The surface we are looking at is mostly helical: a stretch of leucines, isoleucines, alanines and glycines, with charged side chains around its edges. It belongs to an abortive infection protein-like C-terminal domain-containing protein, and a 77-residue minibinder covers it with two helices.

Here is the target: MGRQIPQPIISVVSEYIACAETHATLDSLFIYADAPGEAPTGSKAAKALEWLRRINKESDNPLAILGRLLEGYMEANFLDNPRSDEEKDKAEFVNKMHELFGKYGLSYVTGGFISDGSSITSSSLKEAIEKRNIPAVEMEFTRAMENIHTAPREAVSAACNIMESTFKIYIADEKLTPPTKQDLQGLWKTVRDSLGLDTKIIEDEDLKRILSGLYSITDGIGALRTHASSAHGAGRKIYRLQPRHARLAINAAHTLTMFILESWDEKLTTAKAS

And here is the starting binder: GDDDDRRRRRRRRRFWRRLYRRLQQENEEFEDELKEDYKDAKKNGDDDGASFVADMIALSLELFRVFQAILRAFRRR

Backbone model:
Amino acid sequence: MGRQIPQPIISVVSEYIACAETHATLDSLFIYADAPGEAPTGSKAAKALEWLRRINKESDNPLAILGRLLEGYMEANFLDNPRSDEEKDKAEFVNKMHELFGKYGLSYVTGGFISDGSSITSSSLKEAIEKRNIPAVEMEFTRAMENIHTAPREAVSAACNIMESTFKIYIADEKLTPPTKQDLQGLWKTVRDSLGLDTKIIEDEDLKRILSGLYSITDGIGALRTHASSAHGAGRKIYRLQPRHARLAINAAHTLTMFILESWDEKLTTAKAS
Amino acid sequence: GDDDDRRRRRRRRRFWRRLYRRLQQENEEFEDELKEDYKDAKKNGDDDGASFVADMIALSLELFRVFQAILRAFRRR
Repeated sequence: MGRQIPQPIISVVSEYIACAETHATLDSLFIYADAPGEAPTGSKAAKALEWLRRINKESDNPLAILGRLLEGYMEANFLDNPRSDEEKDKAEFVNKMHELFGKYGLSYVTGGFISDGSSITSSSLKEAIEKRNIPAVEMEFTRAMENIHTAPREAVSAACNIMESTFKIYIADEKLTPPTKQDLQGLWKTVRDSLGLDTKIIEDEDLKRILSGLYSITDGIGALRTHASSAHGAGRKIYRLQPRHARLAINAAHTLTMFILESWDEKLTTAKAS
Repeated sequence: GDDDDRRRRRRRRRFWRRLYRRLQQENEEFEDELKEDYKDAKKNGDDDGASFVADMIALSLELFRVFQAILRAFRRR
């Protein structure tokens, strides 16, 4: 049972989107968000308000639906430099949503997520991974990304730690024998094989290509971590790690981690169904 | 059953579409910048820096290969 959307947030959101959307595009927003039930009848204002209240009443996770509903607004390309009156109105709405979320201990997280921040910062990366809580893990990668300008080496290390923790927690939770050498490639192979993704038995050519690429990515991340954080790479190096280099490394770790978590969740769902 | 499968497929599609857009947008700038980083390191005689940038270029290429494979798999579903 997830948190309820605070009523003031429902009021502000319903009022704005009713003005900003047509009936058809308003319906599309709620459908994209996986809101429950058919579109309510009535004016755009009545529809938006009723549907948001229904989300609170009928959804196991109302904030997840709200995050998806707002994704297009919160991530619009023009927010840093709006030009038209419509763009300026949307930017003002986005600013107000950030303030209002803050009042309730919430924050918008890139990707259509709403987080209460405190639960993720409270020691719970291990718990988020164990529960395959995708939004919580995405927030940790967002935090790493926010540090690329001030501490790029530390940002890369944080992302690599999330990825490595994912491997180790999977191995522990699935009660697997850890690999003899616990480098990233050994951890990846152990997790891959447990997920049933051994390329020797897979016939899907696209999946084979994905798995081959993911193997190469673990090797590349290992090399970058050596350059970014070890005395080997940090000795008398002339070249300074730039934010763009950190961003690339973080995106690579993020991709591999999410592939694992989605595959793990799918494995558990399939096992439950049988 | 069918509702669970449909919800799962929709979640996966949304996840990969979102990740693809983020990385595509960011990577269009990286290739040219990484090439210049490599040239600068070689010009300055910084072999360790050139090696680091070469690893960055290789990782960027692998990421794009993975994304293209994911998109092909996504289109088949």

Every structure here is modeled, and every verdict on binding is a prediction drawn from the modeled interface, with nothing measured.

We begin in the binder's second helix with L59->F, which likely makes a far looser binder than the start. The leucine rests against target I217, L224, L248 and A252. With phenylalanine, the binder cannot be placed reliably, so we have no new contacts to explain the loss. We keep the leucine.

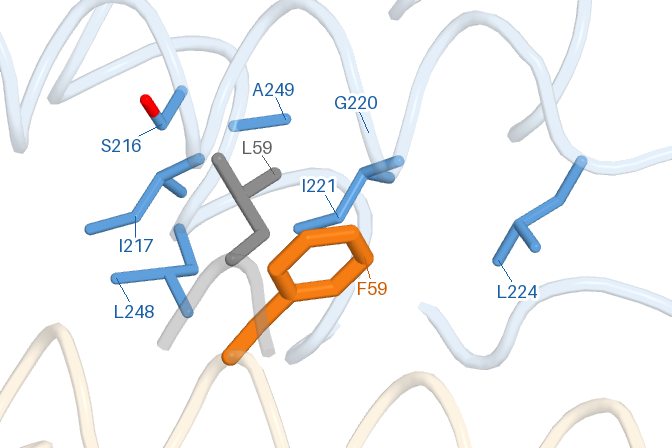
L59->F, with the old side chain in gray, the new one in orange and target residues, including I217, L224 and L248, in blue. Here and below, any dashes link polar atoms that lie close in one sampled model; the text follows the consensus of the predictions, so the two can differ.

In the first helix, L19->I is predicted to weaken binding to the target. The leucine only grazes target H254 and T255, and the variant has no dependable placement. Branching close to the backbone may suit this helical site poorly, but that is an inference.

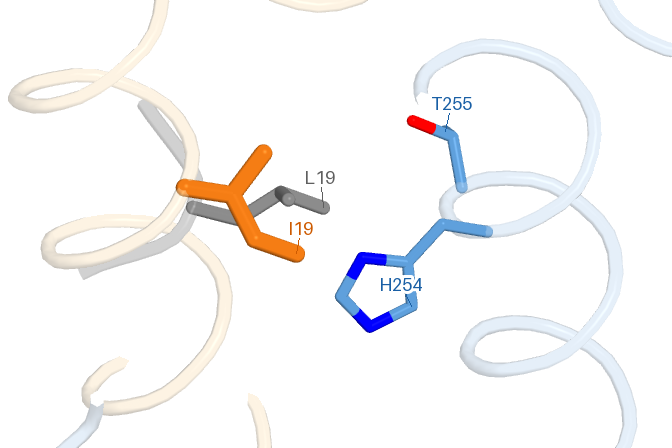
L19->I near target H254 and T255, with the variant laid onto the earlier design's pose.

Now two changes are made together in that helix: F15->W and W16->Q. The computed outcome for binding is a decline. Originally, binder F15 leans on target M258, and binder W16 on target F259. The new arrangement is uncertain, and we cannot separate the effect of enlarging one ring from that of removing the other.

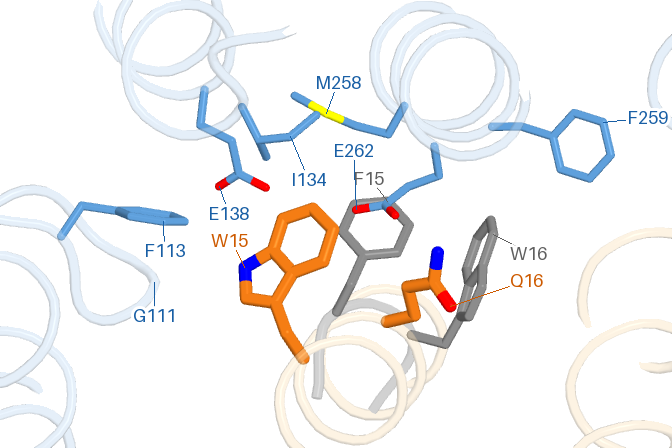
F15->W and W16->Q, overlaid on the earlier pose, near target I134, M258 and F259.

Binding-wise, the E62->M variant is predicted to be impaired relative to the start. This second-helix glutamate lies against target S216. A polar side chain may be the better neighbor for that serine, though without a trustworthy pose for the methionine design we cannot tell.

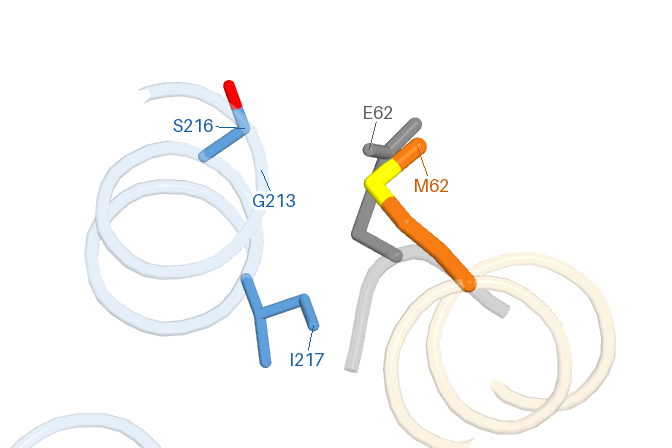
E62->M beside target G213, S216 and I217.

When introduced into the starting binder, L19->F improves predicted binding. Where leucine hardly reached the target, the ring settles against H254 and M258, which suggests that a longer, flat side chain fills the gap. Nearby, binder R11 gains a salt bridge to target D34, while binder F15 and W16 leave target M258 and F259. This becomes the best design so far.

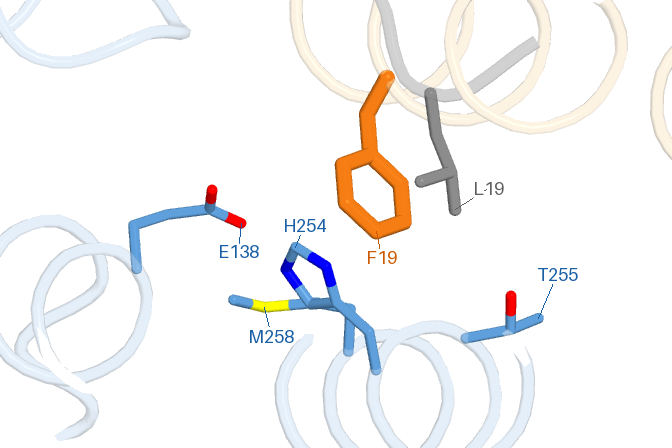
L19->F among target E138, H254, T255 and M258.

On top of that, F30->I likely makes a much tighter binder. This first-helix phenylalanine touched target R244, R247 and L248, and isoleucine keeps R247 and L248. Elsewhere, binder L23, L59 and L63 pick up target N251, G220 and L248, respectively. Perhaps the smaller side chain lets both helices seat more closely. We carry I30 forward with F19.

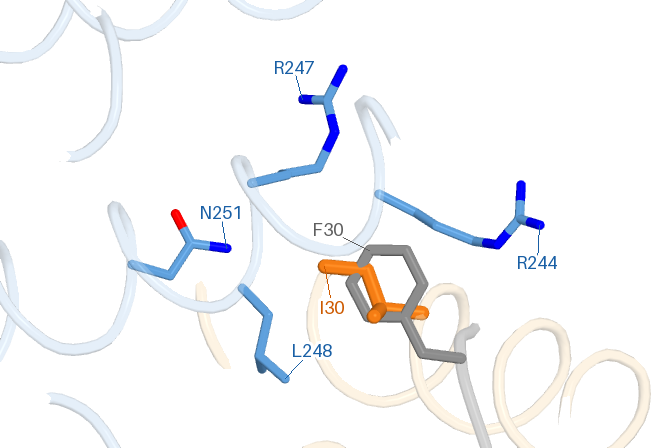
F30->I beside target R244, R247, L248 and N251.

Pairing Y20->N with R65->E weakens modeled binding against the best design so far. The first-helix tyrosine brushed target T255, M258, F259 and E262, whereas asparagine holds no lasting contact. Position 65, on the second helix, has no regular partner before or after. The binder also loses its R11 salt bridge to target D34, but neither mutation can be blamed individually, and we keep neither.

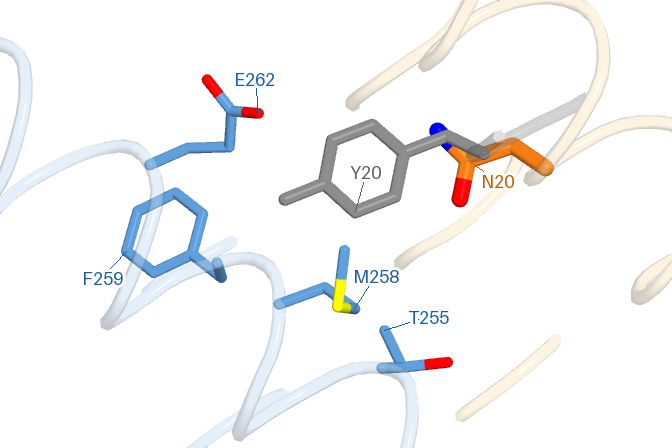
Y20->N near target T255, M258, F259 and E262.

The next design combines F19->Y and I30->V. The predicted outcome for binding is a steep decline. Tyrosine keeps target H254 but loses M258, and valine touches target R244 in place of R247 and L248. An added hydroxyl and a shortened side chain could each cost hydrophobic packing, though their shares are unknown. F19 and I30 stay.

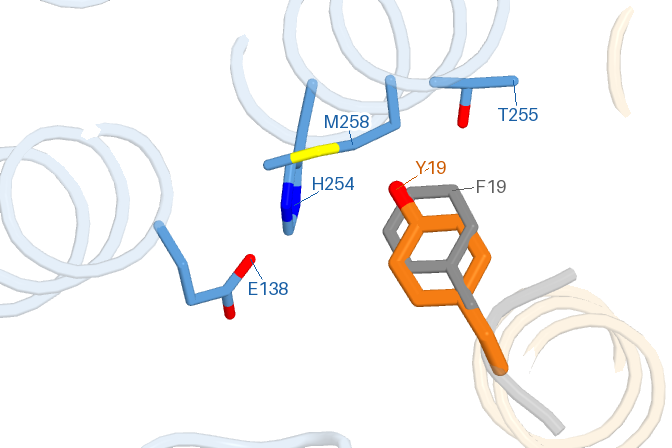
F19->Y among target E138, H254, T255 and M258.

In predicted binding, the E33->I variant is essentially unchanged. Both glutamate and isoleucine lie against target R244, so this first-helix position seems not to depend on its charge. With no clear gain, we retain the glutamate.

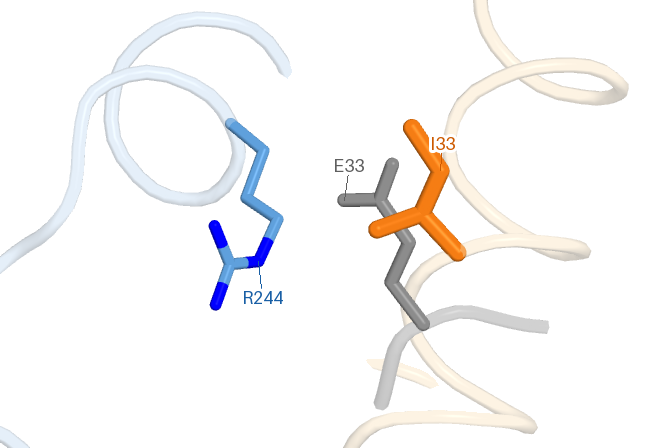
E33->I next to target R244.

Introduced one turn further along, D37->Y is expected to impair binding severely. The aspartate forms a salt bridge with target R244 and a hydrogen bond with target H245. The tyrosine design finds no convincing pose, plausibly because a bulky neutral ring cannot replace a compact carboxylate here. D37 stays.

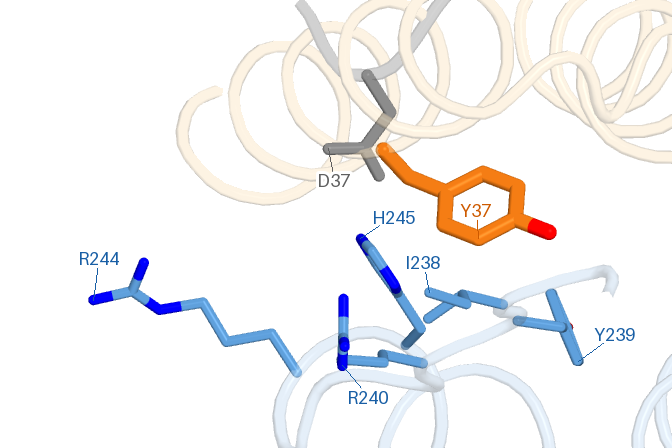
D37->Y near target Y239, R244 and H245.

Together, R21->Q and L59->F likely make a tighter binder than the best design so far. Position 21, on the first helix, has no consistent target contact with either side chain. At binder position 59, phenylalanine keeps leucine's contacts with target I217, G220, L248 and A252, and adds I221 and A249. Glycine and alanine leave room on a helix surface, which could accommodate a ring. Meanwhile, binder D55 loses its hydrogen bond to target H227.

Remember that L59->F alone fared very badly in the starting binder. Its effect may depend on the surrounding changes, F19, I30 or Q21, and we cannot credit either new mutation alone. Both go forward.

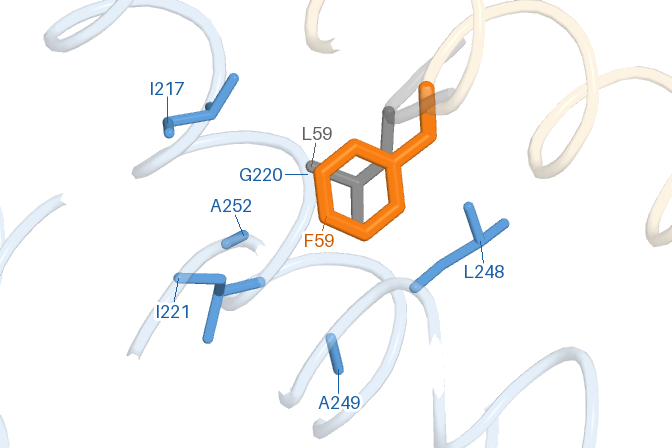
L59->F among target I217, G220, I221, L248, A249 and A252.

From there, F59->Y with L63->F greatly weakens computed binding. Of the former phenylalanine's partners, tyrosine retains only target I217. One turn along, binder L63 touched target I217, L248 and A252, and its replacement trades I217 for N251 and T255. The whole binder shifts, breaking the salt bridge from its R11 to target D34. A buried hydroxyl, crowding between rings, or both could be responsible. We drop the pair.

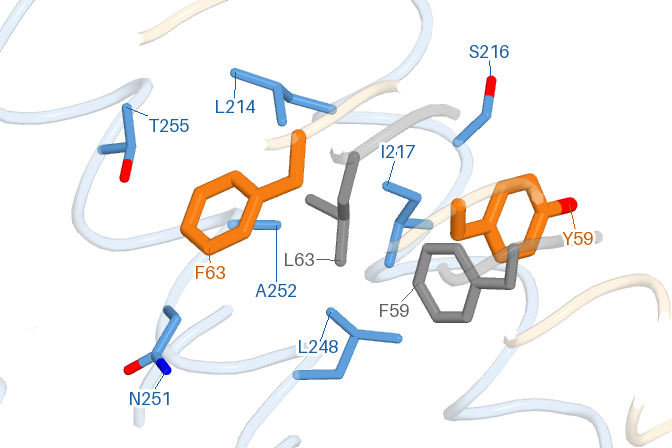
F59->Y and L63->F near target I217, L248, N251, A252 and T255.

Now R65->E is made on its own. The outcome for modeled binding is a large decline. The arginine had no stable target contact, while glutamate just brushes target R209. Opposite charges might sound promising, yet no salt bridge forms there. Instead, binder F59 loses target I221 and A249, and binder R22 loses its salt bridge to target E138. The local contacts do not explain these distant losses. R65 stays.

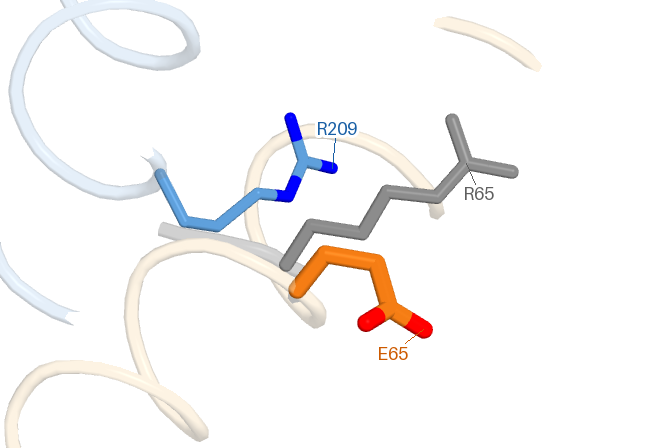
R65->E beside target R209.

As for binding, the N27->F variant is predicted to be badly impaired. This first-helix asparagine only skims target L248, and the variant cannot be positioned with any certainty. There may be no room for a ring, since light contact need not mean an empty pocket. We keep the asparagine.

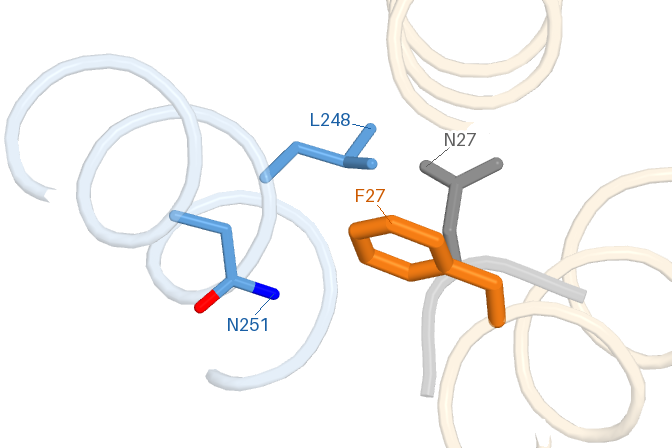
N27->F near target L248 and N251, with the variant superimposed on the earlier pose.

When introduced into the second helix, A69->K sharply impairs predicted binding. Alanine sits against target I210, whereas lysine finds no lasting partner. The binder moves, and its R11 and R14 lose their hold on target D34 and Y32. A long, charged side chain probably fits poorly at this close hydrophobic contact.

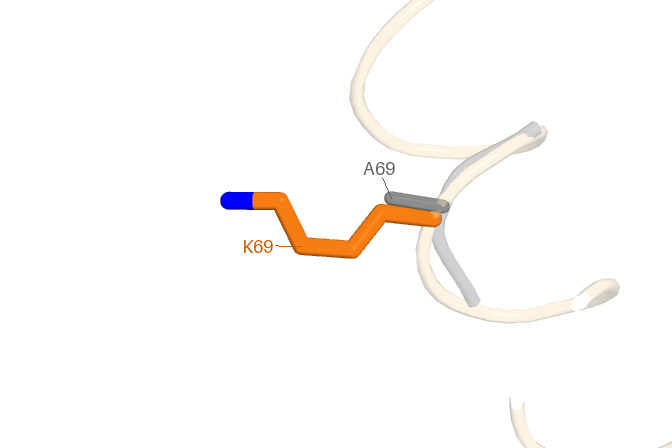
A69->K, with the old binder laid onto the new pose.

So the best design overall carries L19->F, R21->Q, F30->I and L59->F. Its interface is modeled with confidence, and it is predicted to bind far better than the start.

Here is its sequence: GDDDDRRRRRRRRRFWRRFYQRLQQENEEIEDELKEDYKDAKKNGDDDGASFVADMIAFSLELFRVFQAILRAFRRR

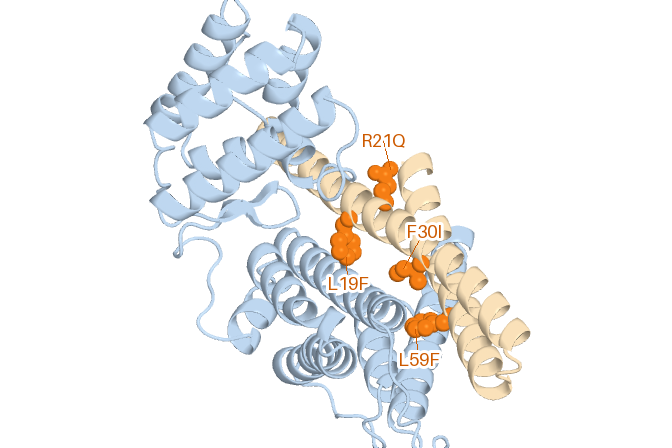
The whole final complex, with the target in pale blue, the binder in pale orange and the side chains that differ from the start as orange spheres.

What, then, does this target want? The predictions favor a hydrophobic center on the binder's second helix, where M56, F59 and L63 cover the target around I217, L248 and A252, followed by a small A69 against target I210. On the first helix, they favor phenylalanine at 19, against target H254 and M258, and a medium-sized isoleucine at 30, beside target L248. Around these sit complementary charges, notably binder D37 with target R244. Binder R11, R22 and R76 also meet target acids, though they were never varied.

The predictions also favor keeping binder E62 and R65, and avoiding isoleucine at 19, rings at 27 and 37, and lysine at 69. Tyrosine at 19 or 59, valine at 30, phenylalanine at 63 and replacing the aromatics at 15, 16 or 20 look unfavorable too, but were seen only in pairs. Finally, they favor phenylalanine at 59 only alongside the other retained mutations, so judge each side chain within the binder that carries it.